# Side-chain preferences of an antibody Fv against a fungal Rieske domain

The surface covered by this antibody Fv is a patch of strands and adjoining loops, where charged side chains lie among aromatic and aliphatic ones. It belongs to a Rieske domain-containing protein from Aspergillaceae.

Target sequence: MNPFTRATAAWHLVGLASEFPSIDDDNRIVPRCKAFNIPKTNGAIEPVEDIDLPGELKDQVLVFKYKGKYHAIDHQCPHSSFPLSRGNLFDIEDFGIVLSAGLTCPKHGWSFDIFSGRADRGNYTLKVWEVQLRDSSAPESTDQEVWL

Starting design: VH: EVQLVESGGGLVQPGGSLRLSCAASGFTFSKFRMNWVRQAPGKGLEWVGEIGIRLFKGTTHYAESVKGRFTISRDDSKNSLYLQMNSLKTEDTAVYYCARLAYGYDGYETISDHEMPWGQGTTVTVSS VL: DIVMTQTPLSLSVTPGQPASISCKSSQSLLDVDGKSDLNWVLQKPGQSPQRLIYEASNRDSGVPDRFSGSGSGTDFTLKISRVEAEDVGVYYCMQGIFGLTFGQGTKLEIK

Predicted complex (target, then binder):
């Protein structure tokens, strides 16, 4: 889907910025993430109440904050049906310079770049969703809104 | 031209050690996963192990038959892949090939030349 | 791990006749573009392996058009429309998703 088509599609409020603590120190996504079932039509998104029992992963998006940056990715591994919330985050570095970030799915050990969705095995691509931070519509709020 | 050239094979006694090398040229070696494959006399092809790209931490995986005895490494500055073989057994006697996957990653996008090059092989004989 | 199963394991063919080799994968080899990461490799007597077919159906450069691959997902076939003497050797199906996993091989001989 091209970026122009995405920019005109429906956006969904998924929470306030304060609801997403940054993952900085242990590389585990759970419990510092949220998952959402995305409707195929102009409906409301539905949060997944228990990330450890997410139900059907199809059309489910995982949202989290890694080292200060928000990410949204398909919850389902593109290679298998395994939930990516159980994966491990890492920095993608070249000579000590952080270039990007990655996620390793523990099912088969596949790694994906969570900015590009690319892997170094086959032509599998992880779908990466756009995230926007918007100022709160409530006067005097200092918390931002996280939109997907 | 994409090329992989193995070297370092030879005759070694059981329990001995040997180090194989694979020199790569004609492609950006650092962006591709690499593999070792072997073929015992009169037998089919057997995967030995793999090593990932440095950007994804260069992780290795091994066939159960060699785990704990063989170590794969790479030196991207020399475009070279290595197989350190320790505690060799007679059943390790084989022609050893290095092989590259068709797809790699440069940190921004998937890259491919749609080739899966193989080396010519180097022979390891483990015999008393 | 992915298991690749070939049938038959041996094939004796009269020159000019067709040959067909089946390969089954224990898991789907489809990528996001609907292509299957399935390769066919030939090892001629005394030679190193060489790839014939990639992505299930694409011939490598220099491979005669009497070789054709078909199939998707888990079930794949290599066909040789008219076998020639130079086609003798062992044919392997191979996947590259989890390291390199090979079928058992199919030895092709001339009757």
């Amino acid at each position: 889907m091209n970026p122009f088509t995405r920019a005109t599609a429906a956006w969904h409020l998924v929470g306030l910025a304060s609801e997403f603590p940054s993952i900085d120190d242990d590389n585990r996504i759970v419990p510092r993430c949220k998952a959402f079932n995305i409707p195929k039509t102009n409906g409301a998104i539905e949060p997944v109440e228990d990330i450890d029992l997410p139900g059907e992963l199809k059309d489910q998006v995982l949202v989290f904050k890694y080292k200060g940056k928000y990410h949204a990715i398909d919850h389902q591994c593109p290679h298998s049906s395994f939930p990516l919330s159980r994966g491990n985050l890492f920095d993608i570095e070249d000579f000590g310079i952080v270039l990007s970030a990655g996620l390793t799915c523990p099912k088969h050990g596949w790694s994906f770049d969570i900015f590009s969705g690319r892997a170094d095995r086959g032509n599998y691509t992880l779908k990466v969703w756009e995230v926007q931070l918007r100022d709160s519509s409530a006067p005097e709020s200092t918390d931002q809104e996280v939109w997907l | 031209e994409v090329q992989l050239v193995e070297s370092g094979g030879g005759l070694v006694q059981p329990g001995g050690s040997l180090r194989l090398s694979c020199a790569a040229s004609g492609f950006t070696f650092s962006k591709f996963r690499m593999n070792w494959v072997r073929q015992a006399p009169g037998k089919g092809l057997e995967w030995v192990g793999e090593i990932g790209i440095r950007l994804f931490k260069g992780t290795t995986h091994y066939a159960e038959s060699v785990k704990g005895r063989f170590t794969i490494s790479r030196d991207d500055s020399k475009n070279s892949l290595y197989l350190q073989m320790n505690s060799l057994k007679t059943e390790d006697t084989a022609v050893y090939y290095c092989a590259r996957l068709a797809y790699g990653y440069d940190g921004y996008e998937t890259i491919s030349d749609h080739e899966m090059p193989w080396g010519q092989g180097t022979t390891v004989t483990v015999s008393s | 791990d992915i298991v690749m199963t070939q049938t038959p394991l041996s094939l004796s063919v009269t020159p000019g006749q067709p040959a067909s080799i089946s390969c089954k994968s224990s898991q789907s080899l489809l990528d996001v573009d609907g292509k299957s990461d399935l390769n066919w490799v030939l090892q001629k007597p005394g030679q190193s392996p060489q790839r014939l077919i990639y992505e299930a159906s694409n011939r490598d450069s220099g491979v005669p058009d009497r070789f054709s691959g078909s199939g998707s997902g888990t079930d794949f076939t290599l066909k040789i429309s008219r076998v020639e003497a130079e086609d003798v050797g062992v044919y392997y199906c191979m996947q590259g998703i989890f390291g390199l996993t090979f079928g058992q091989g199919t030895k092709l001989e001339i009757k």

All structures and outcomes here are computed predictions, untested by experiment. Binder residues carry the prefix VH or VL, and numbering runs sequentially along each chain. Each trial is compared with the template, the best design so far.

## 1. VH R33Y and VH Y103M

In the starting design, VH R33 forms a salt bridge with target D120 and lies against the like-charged R121, while VH Y103 rests on target G122 and N123. Probably, mutating them to tyrosine and methionine leaves the binder holding the target far less tightly, as modelled. No reliable pose emerges. Losing the salt bridge may contribute, but the effects of the mutations cannot be separated.

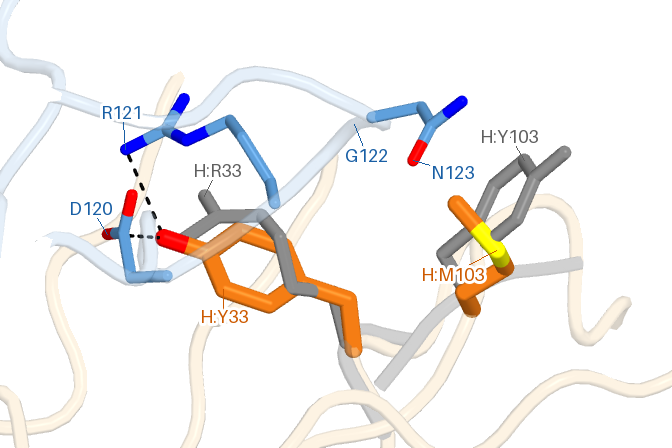
VH R33Y and VH Y103M, with old side chains in gray, new ones in orange, and target D120, R121, G122 and N123 in blue. The close-ups each come from a single predicted structure, whose polar contacts are dashed; some don't hold up in repeat predictions, and the text doesn't count them.

## 2. VL G96S and VL F98M

VL G96 has no steady contact with the target, and VL F98 lies against target H79 and H108. On this prediction, serine and methionine at these positions would make binding stronger, and both enter the template.

VL S96 also lacks a steady contact, and VL M98 keeps only target H108. Elsewhere, VH E109 gains a salt bridge with target R118 and VL D31 reaches target H79, while VL L30 loses its hydrogen bond to target Y124 and VL I97 gives up target W110 and R121. The interface may settle into a better fit, though neither mutation can be credited alone.

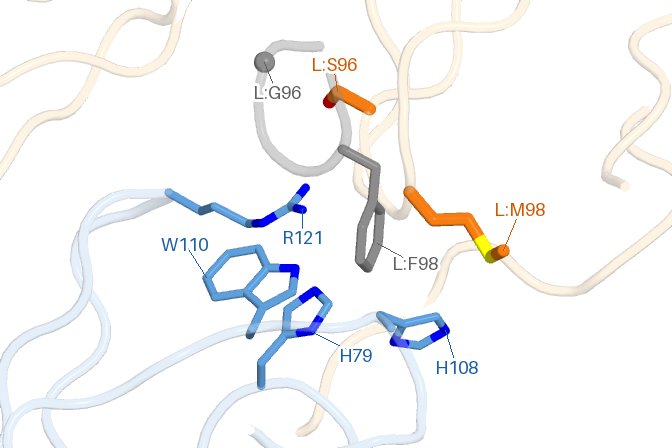
VL G96S and VL F98M with target H79, H108, W110 and R121.

## 3. VH I53V

VH I53, in CDR-H2, touches target D120. Should the smaller valine be adopted, the target is expected to be held far more weakly. Valine keeps that contact and adds a backbone hydrogen bond, but VH Y103 loses target N123, and VH Y105 loses packing with target D113 and its bond to S116. The missing methyl group may help to position CDR-H3 indirectly.

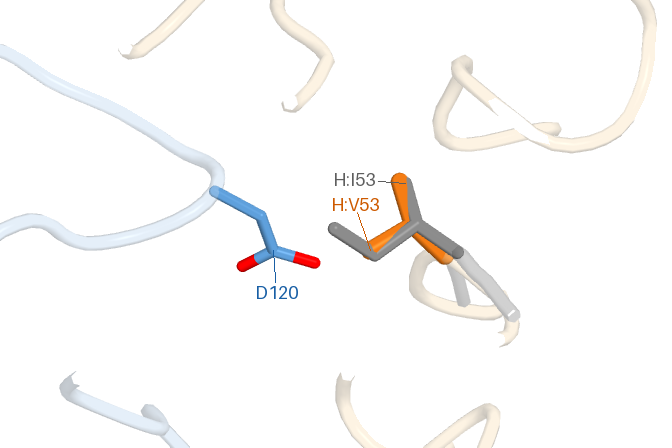
VH I53V beside target D120.

## 4. VH Y105H

VH Y105 hydrogen-bonds to target D113 and S116 and lies across D113, R118 and D120. If the binder takes on histidine here, its predicted engagement will likely be severely impaired. The variant cannot be placed with confidence. The shorter histidine plausibly fails to combine broad ring packing with the reach of the tyrosine hydroxyl.

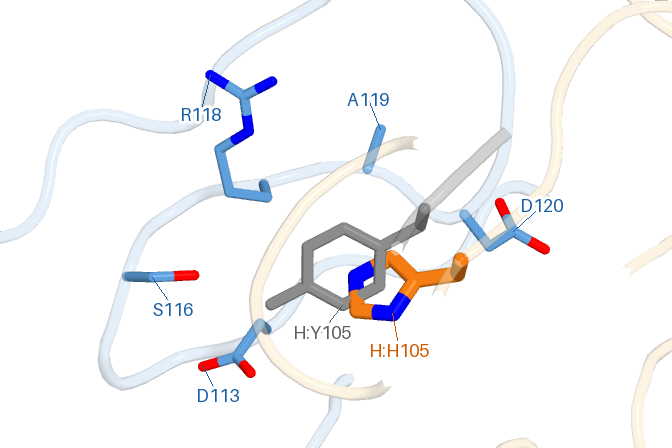
VH Y105H with target D113, S116, R118, A119 and D120.

## 5. VH I53F

This mutation enlarges VH I53, the neighbour of target D120, to phenylalanine. The change probably leaves the binder attached far less tightly, and the prediction gives no dependable pose. Since valine also fares badly, the position seems to require a particular size and shape as well as hydrophobicity.

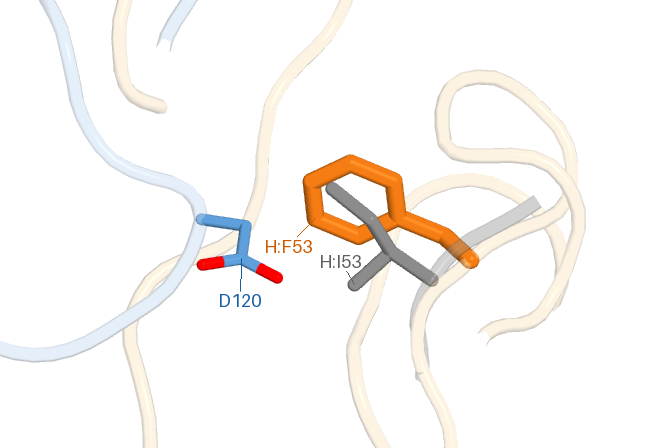
VH I53F beside target D120.

## 6. VH E50N

VH E50 forms a salt bridge with target R121. On this prediction, asparagine would make binding much weaker. No binding geometry is well supported. A shorter, neutral side chain presumably leaves target R121 without a countercharge, close to the positive VH R33.

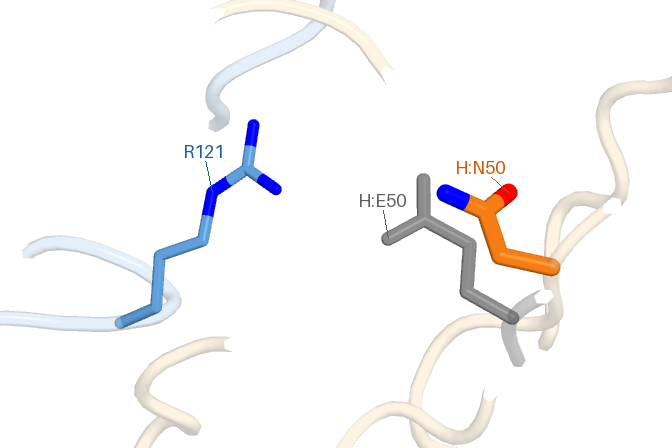
VH E50N beside target R121.

## 7. VH Y103L

In the template, VH Y103 covers target R121, G122 and N123. Should leucine be adopted, the target is predicted to be held far more weakly. The pose becomes too uncertain to assign contacts, which suggests that this template depends on the tyrosine to seat CDR-H3 on the target loop.

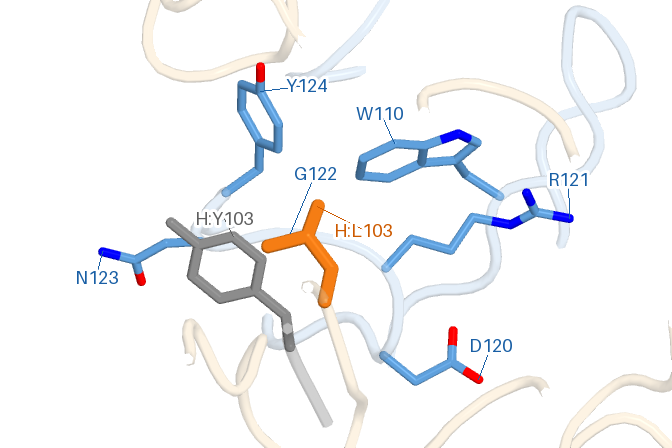
VH Y103L, laid onto the template's pose, with target W110 and D120 to Y124.

## 8. VL D31N

VL D31 touches target H79 and Y124 and hydrogen-bonds to the latter. If the binder takes on asparagine, its computed engagement will likely be enhanced, and the mutation joins the template. The contacts are unchanged and do not explain the gain. One possibility is that a neutral amide is less costly to shield from water than a carboxylate.

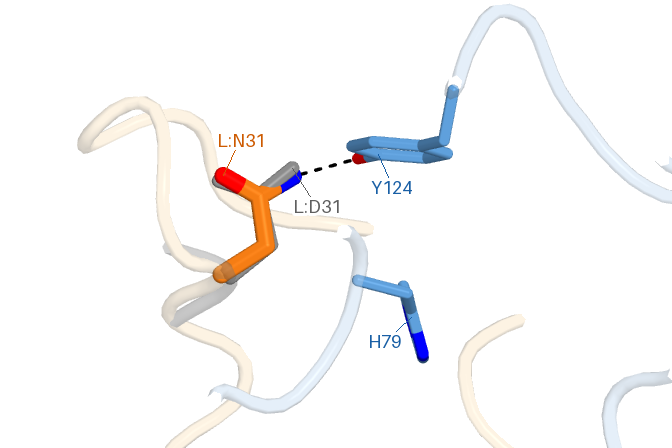
VL D31N with target H79 and Y124.

## 9. VL M98T

VL M98 rests against target H108. Threonine probably leaves the modelled binder holding the target about as tightly, and the template keeps methionine. Threonine reaches the same histidine, so a long side chain appears unnecessary for this contact.

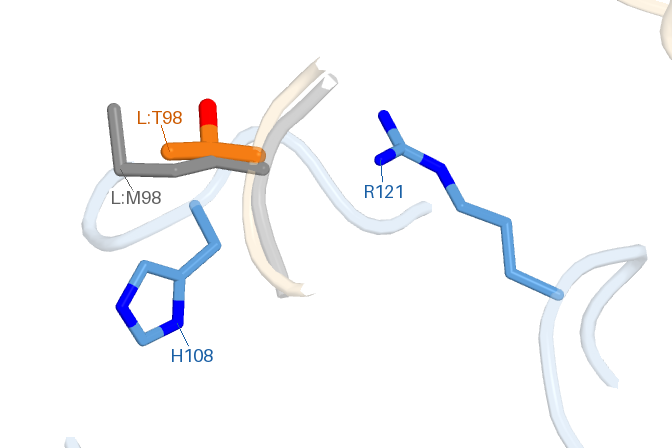
VL M98T with target H108 and R121.

## 10. VH G104H

VH G104 only grazes target A119 and D120. On this prediction, histidine would make binding weaker. It finds no steady partner on the target, and VL N31 loses its packing with target H79. Glycine may permit a CDR-H3 conformation that a bulky residue disturbs.

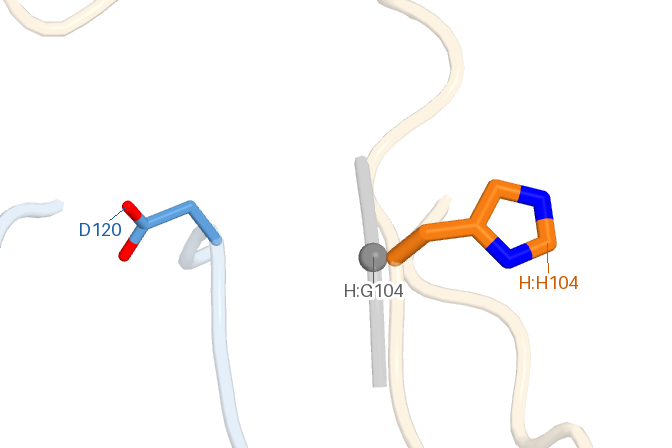
VH G104H near target D120.

## 11. VH G107I

VH G107, further along the same loop, makes marginal contact with target D113. Should isoleucine be adopted, the target is expected to be held more tightly, and the mutation is carried forward.

The new side chain meets target L99, and its backbone hydrogen-bonds to target R118. VH R54 gains packing with target F95, and VH L101 with target R121. The added nonpolar contact plausibly outweighs what is lost: VH F56 and VH T110 part from target A119, and VH Y105 from target S116.

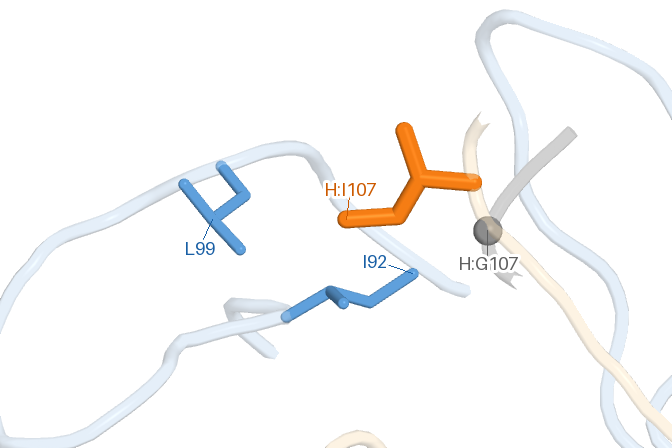
VH G107I with target I92 and L99.

## 12. VL D37Q

VL D37 hydrogen-bonds to target H79 and Y124. If the binder takes on glutamine, its predicted engagement will likely be impaired. Glutamine merely leans on target Y124, and VH L101 loses target R121. New backbone bonds, from VH D106 to target R118 and from VL V32 to target P78, apparently do not compensate. The short carboxylate seems better placed to accept hydrogen bonds here.

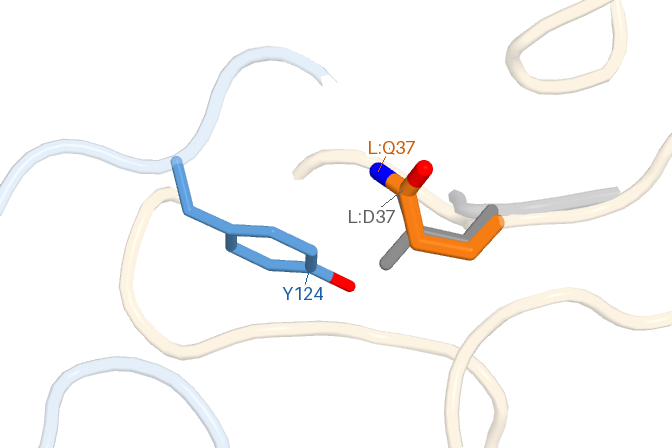
VL D37Q beside target Y124, with the old binder laid onto the new pose.

## 13. VH E109D

In the current template, VH E109 only brushes target R118. Shortening it to aspartate probably leaves computed binding about as tight, and glutamate stays. Aspartate makes the same faint contact, so side-chain length seems to matter little when the charge is kept.

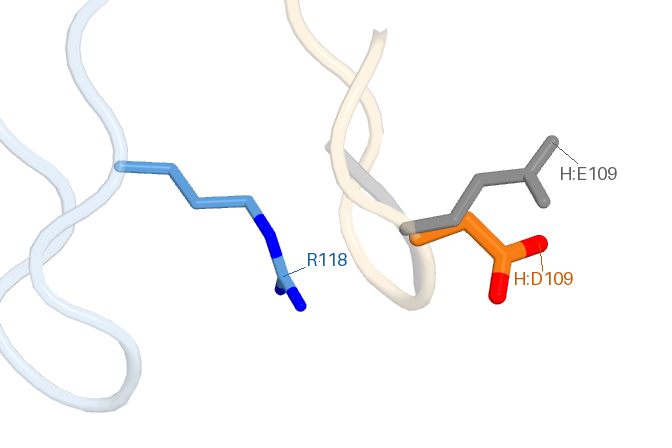
VH E109D near target R118.

## 14. VH F56A

VH F56 sits among target F90, I92, S111 and D120. On this prediction, alanine would make binding much weaker. It reaches only target F90. VH R33 and VH R54 also lose packing with target D120 and F95, respectively, and VH K57 loses its bond to the backbone of target D91. The ring likely fills this patch and steadies its neighbours.

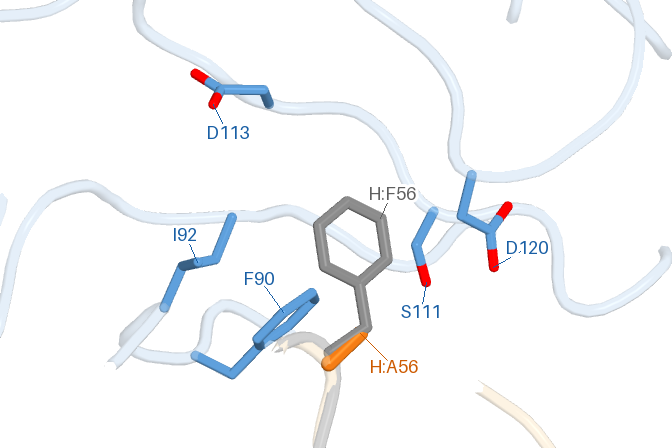
VH F56A with target F90, I92, S111, D113 and D120.

## 15. VH Y103L

VH Y103 still covers target R121, G122 and N123, in a template that now includes VL D31N and VH G107I. Should leucine be adopted here, the target is predicted to be held about equally tightly, and tyrosine is retained.

Leucine touches target G122 and N123 and bonds backbone to backbone with R121. VH A102 gains contact with that arginine, while VH E50 loses its salt bridge to it and VH L101 its packing. VH K57 loses its bond to target D91. The contrast with trial 7 suggests that one or both intervening mutations make the interface less dependent on the tyrosine.

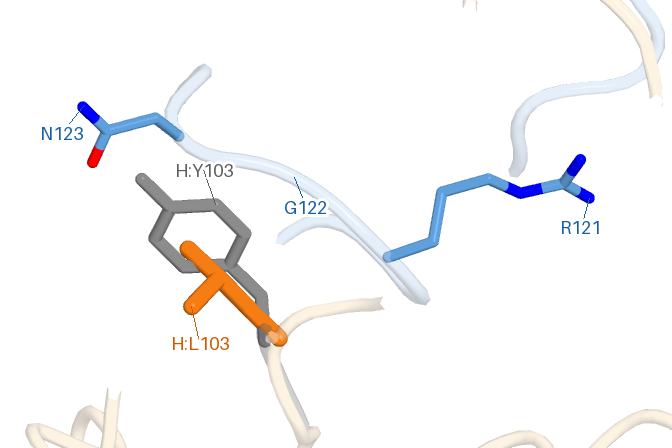
VH Y103L with target R121, G122 and N123.

## 16. VH K57R

VH K57 lies on target F90, hydrogen-bonds to the backbone of D91 and forms a salt bridge with E93. If the binder takes on arginine, its modelled engagement will likely be preserved, and the template is unchanged. Only the contact with target F90 remains, so the polar interactions may contribute little, perhaps because water competes for them.

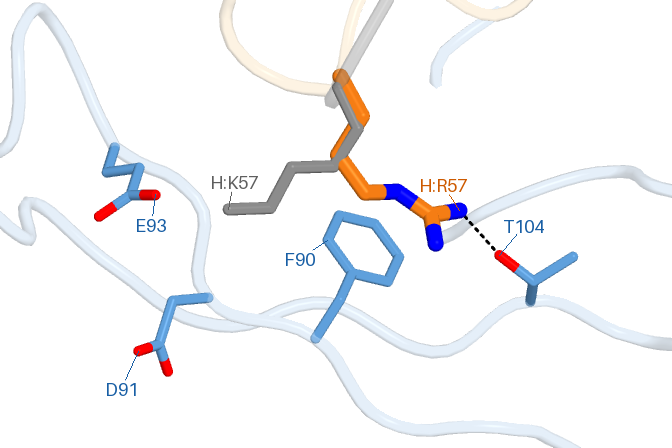
VH K57R with target F90, D91, E93 and T104.

## 17. VH F56R

Arginine replaces VH F56, whose ring contacts target F90, I92, S111 and D120. Probably, this leaves the binder holding the target far less tightly, as computed.

Arginine keeps target F90, hydrogen-bonds to S111 and forms a salt bridge with D120, but leaves I92, which VH Y105 now touches. VH R33 loses packing with target D120, and VH K57 loses target F90 and D91. Taken with the alanine result, this suggests a need for hydrophobic bulk that polar bonds do not meet.

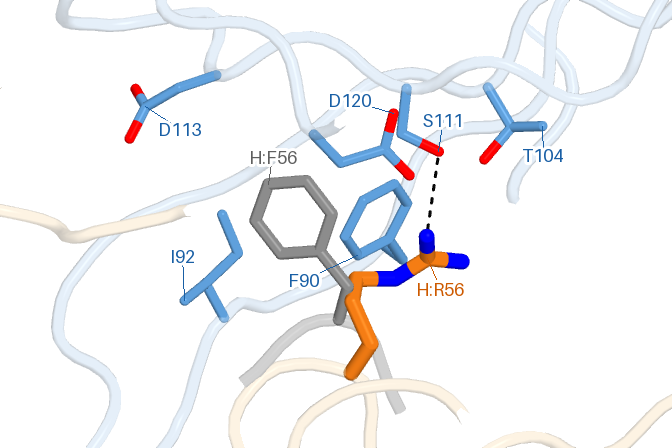
VH F56R with target F90, I92, T104, S111, D113 and D120.

## The final design and what the target favors

The best design is the template from trial 11, carrying VL G96S, VL F98M, VL D31N and VH G107I. It is predicted to bind far better than the starting design, with a confidently modelled interface.

Final design: VH: EVQLVESGGGLVQPGGSLRLSCAASGFTFSKFRMNWVRQAPGKGLEWVGEIGIRLFKGTTHYAESVKGRFTISRDDSKNSLYLQMNSLKTEDTAVYYCARLAYGYDIYETISDHEMPWGQGTTVTVSS VL: DIVMTQTPLSLSVTPGQPASISCKSSQSLLNVDGKSDLNWVLQKPGQSPQRLIYEASNRDSGVPDRFSGSGSGTDFTLKISRVEAEDVGVYYCMQSIMGLTFGQGTKLEIK

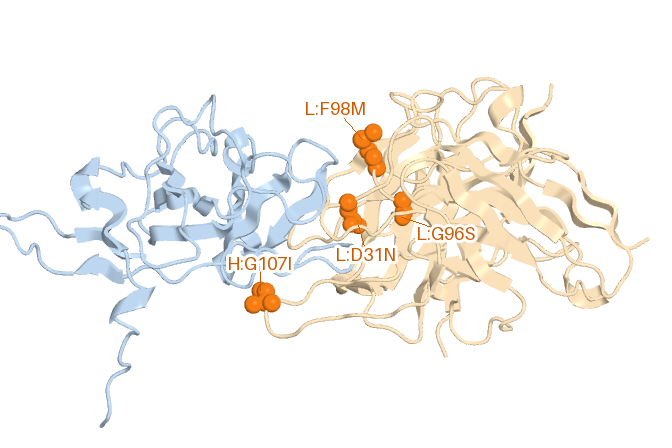
The final complex, with the target in pale blue, the binder in pale orange and side chains that differ from the start as orange spheres.

On the target's strands, the predictions favor hydrophobic side chains: phenylalanine at VH 56 against target F90 and I92, and isoleucine at VH 107 against target L99. Tyrosine is preferred at VH 105, where it bonds to target D113 and covers R118 to D120. Target D120 and R121 are met by opposite charges, VH R33 and VH E50, although only the glutamate is tested alone. Around target H79 and Y124, the predictions favor a neutral amide at VL 31 and a short carboxylate at VL 37.

Some latitude appears at VH 57 (lysine or arginine), VH 109 (either acid) and VL 98 (methionine or threonine). Tyrosine is the safer choice at VH 103, since tolerance of leucine depends on the rest of the interface. The predictions disfavor a small or positive residue at VH 56, valine or phenylalanine in place of VH I53, asparagine at VH 50, glutamine at VL 37, and histidine in place of VH G104 or VH Y105.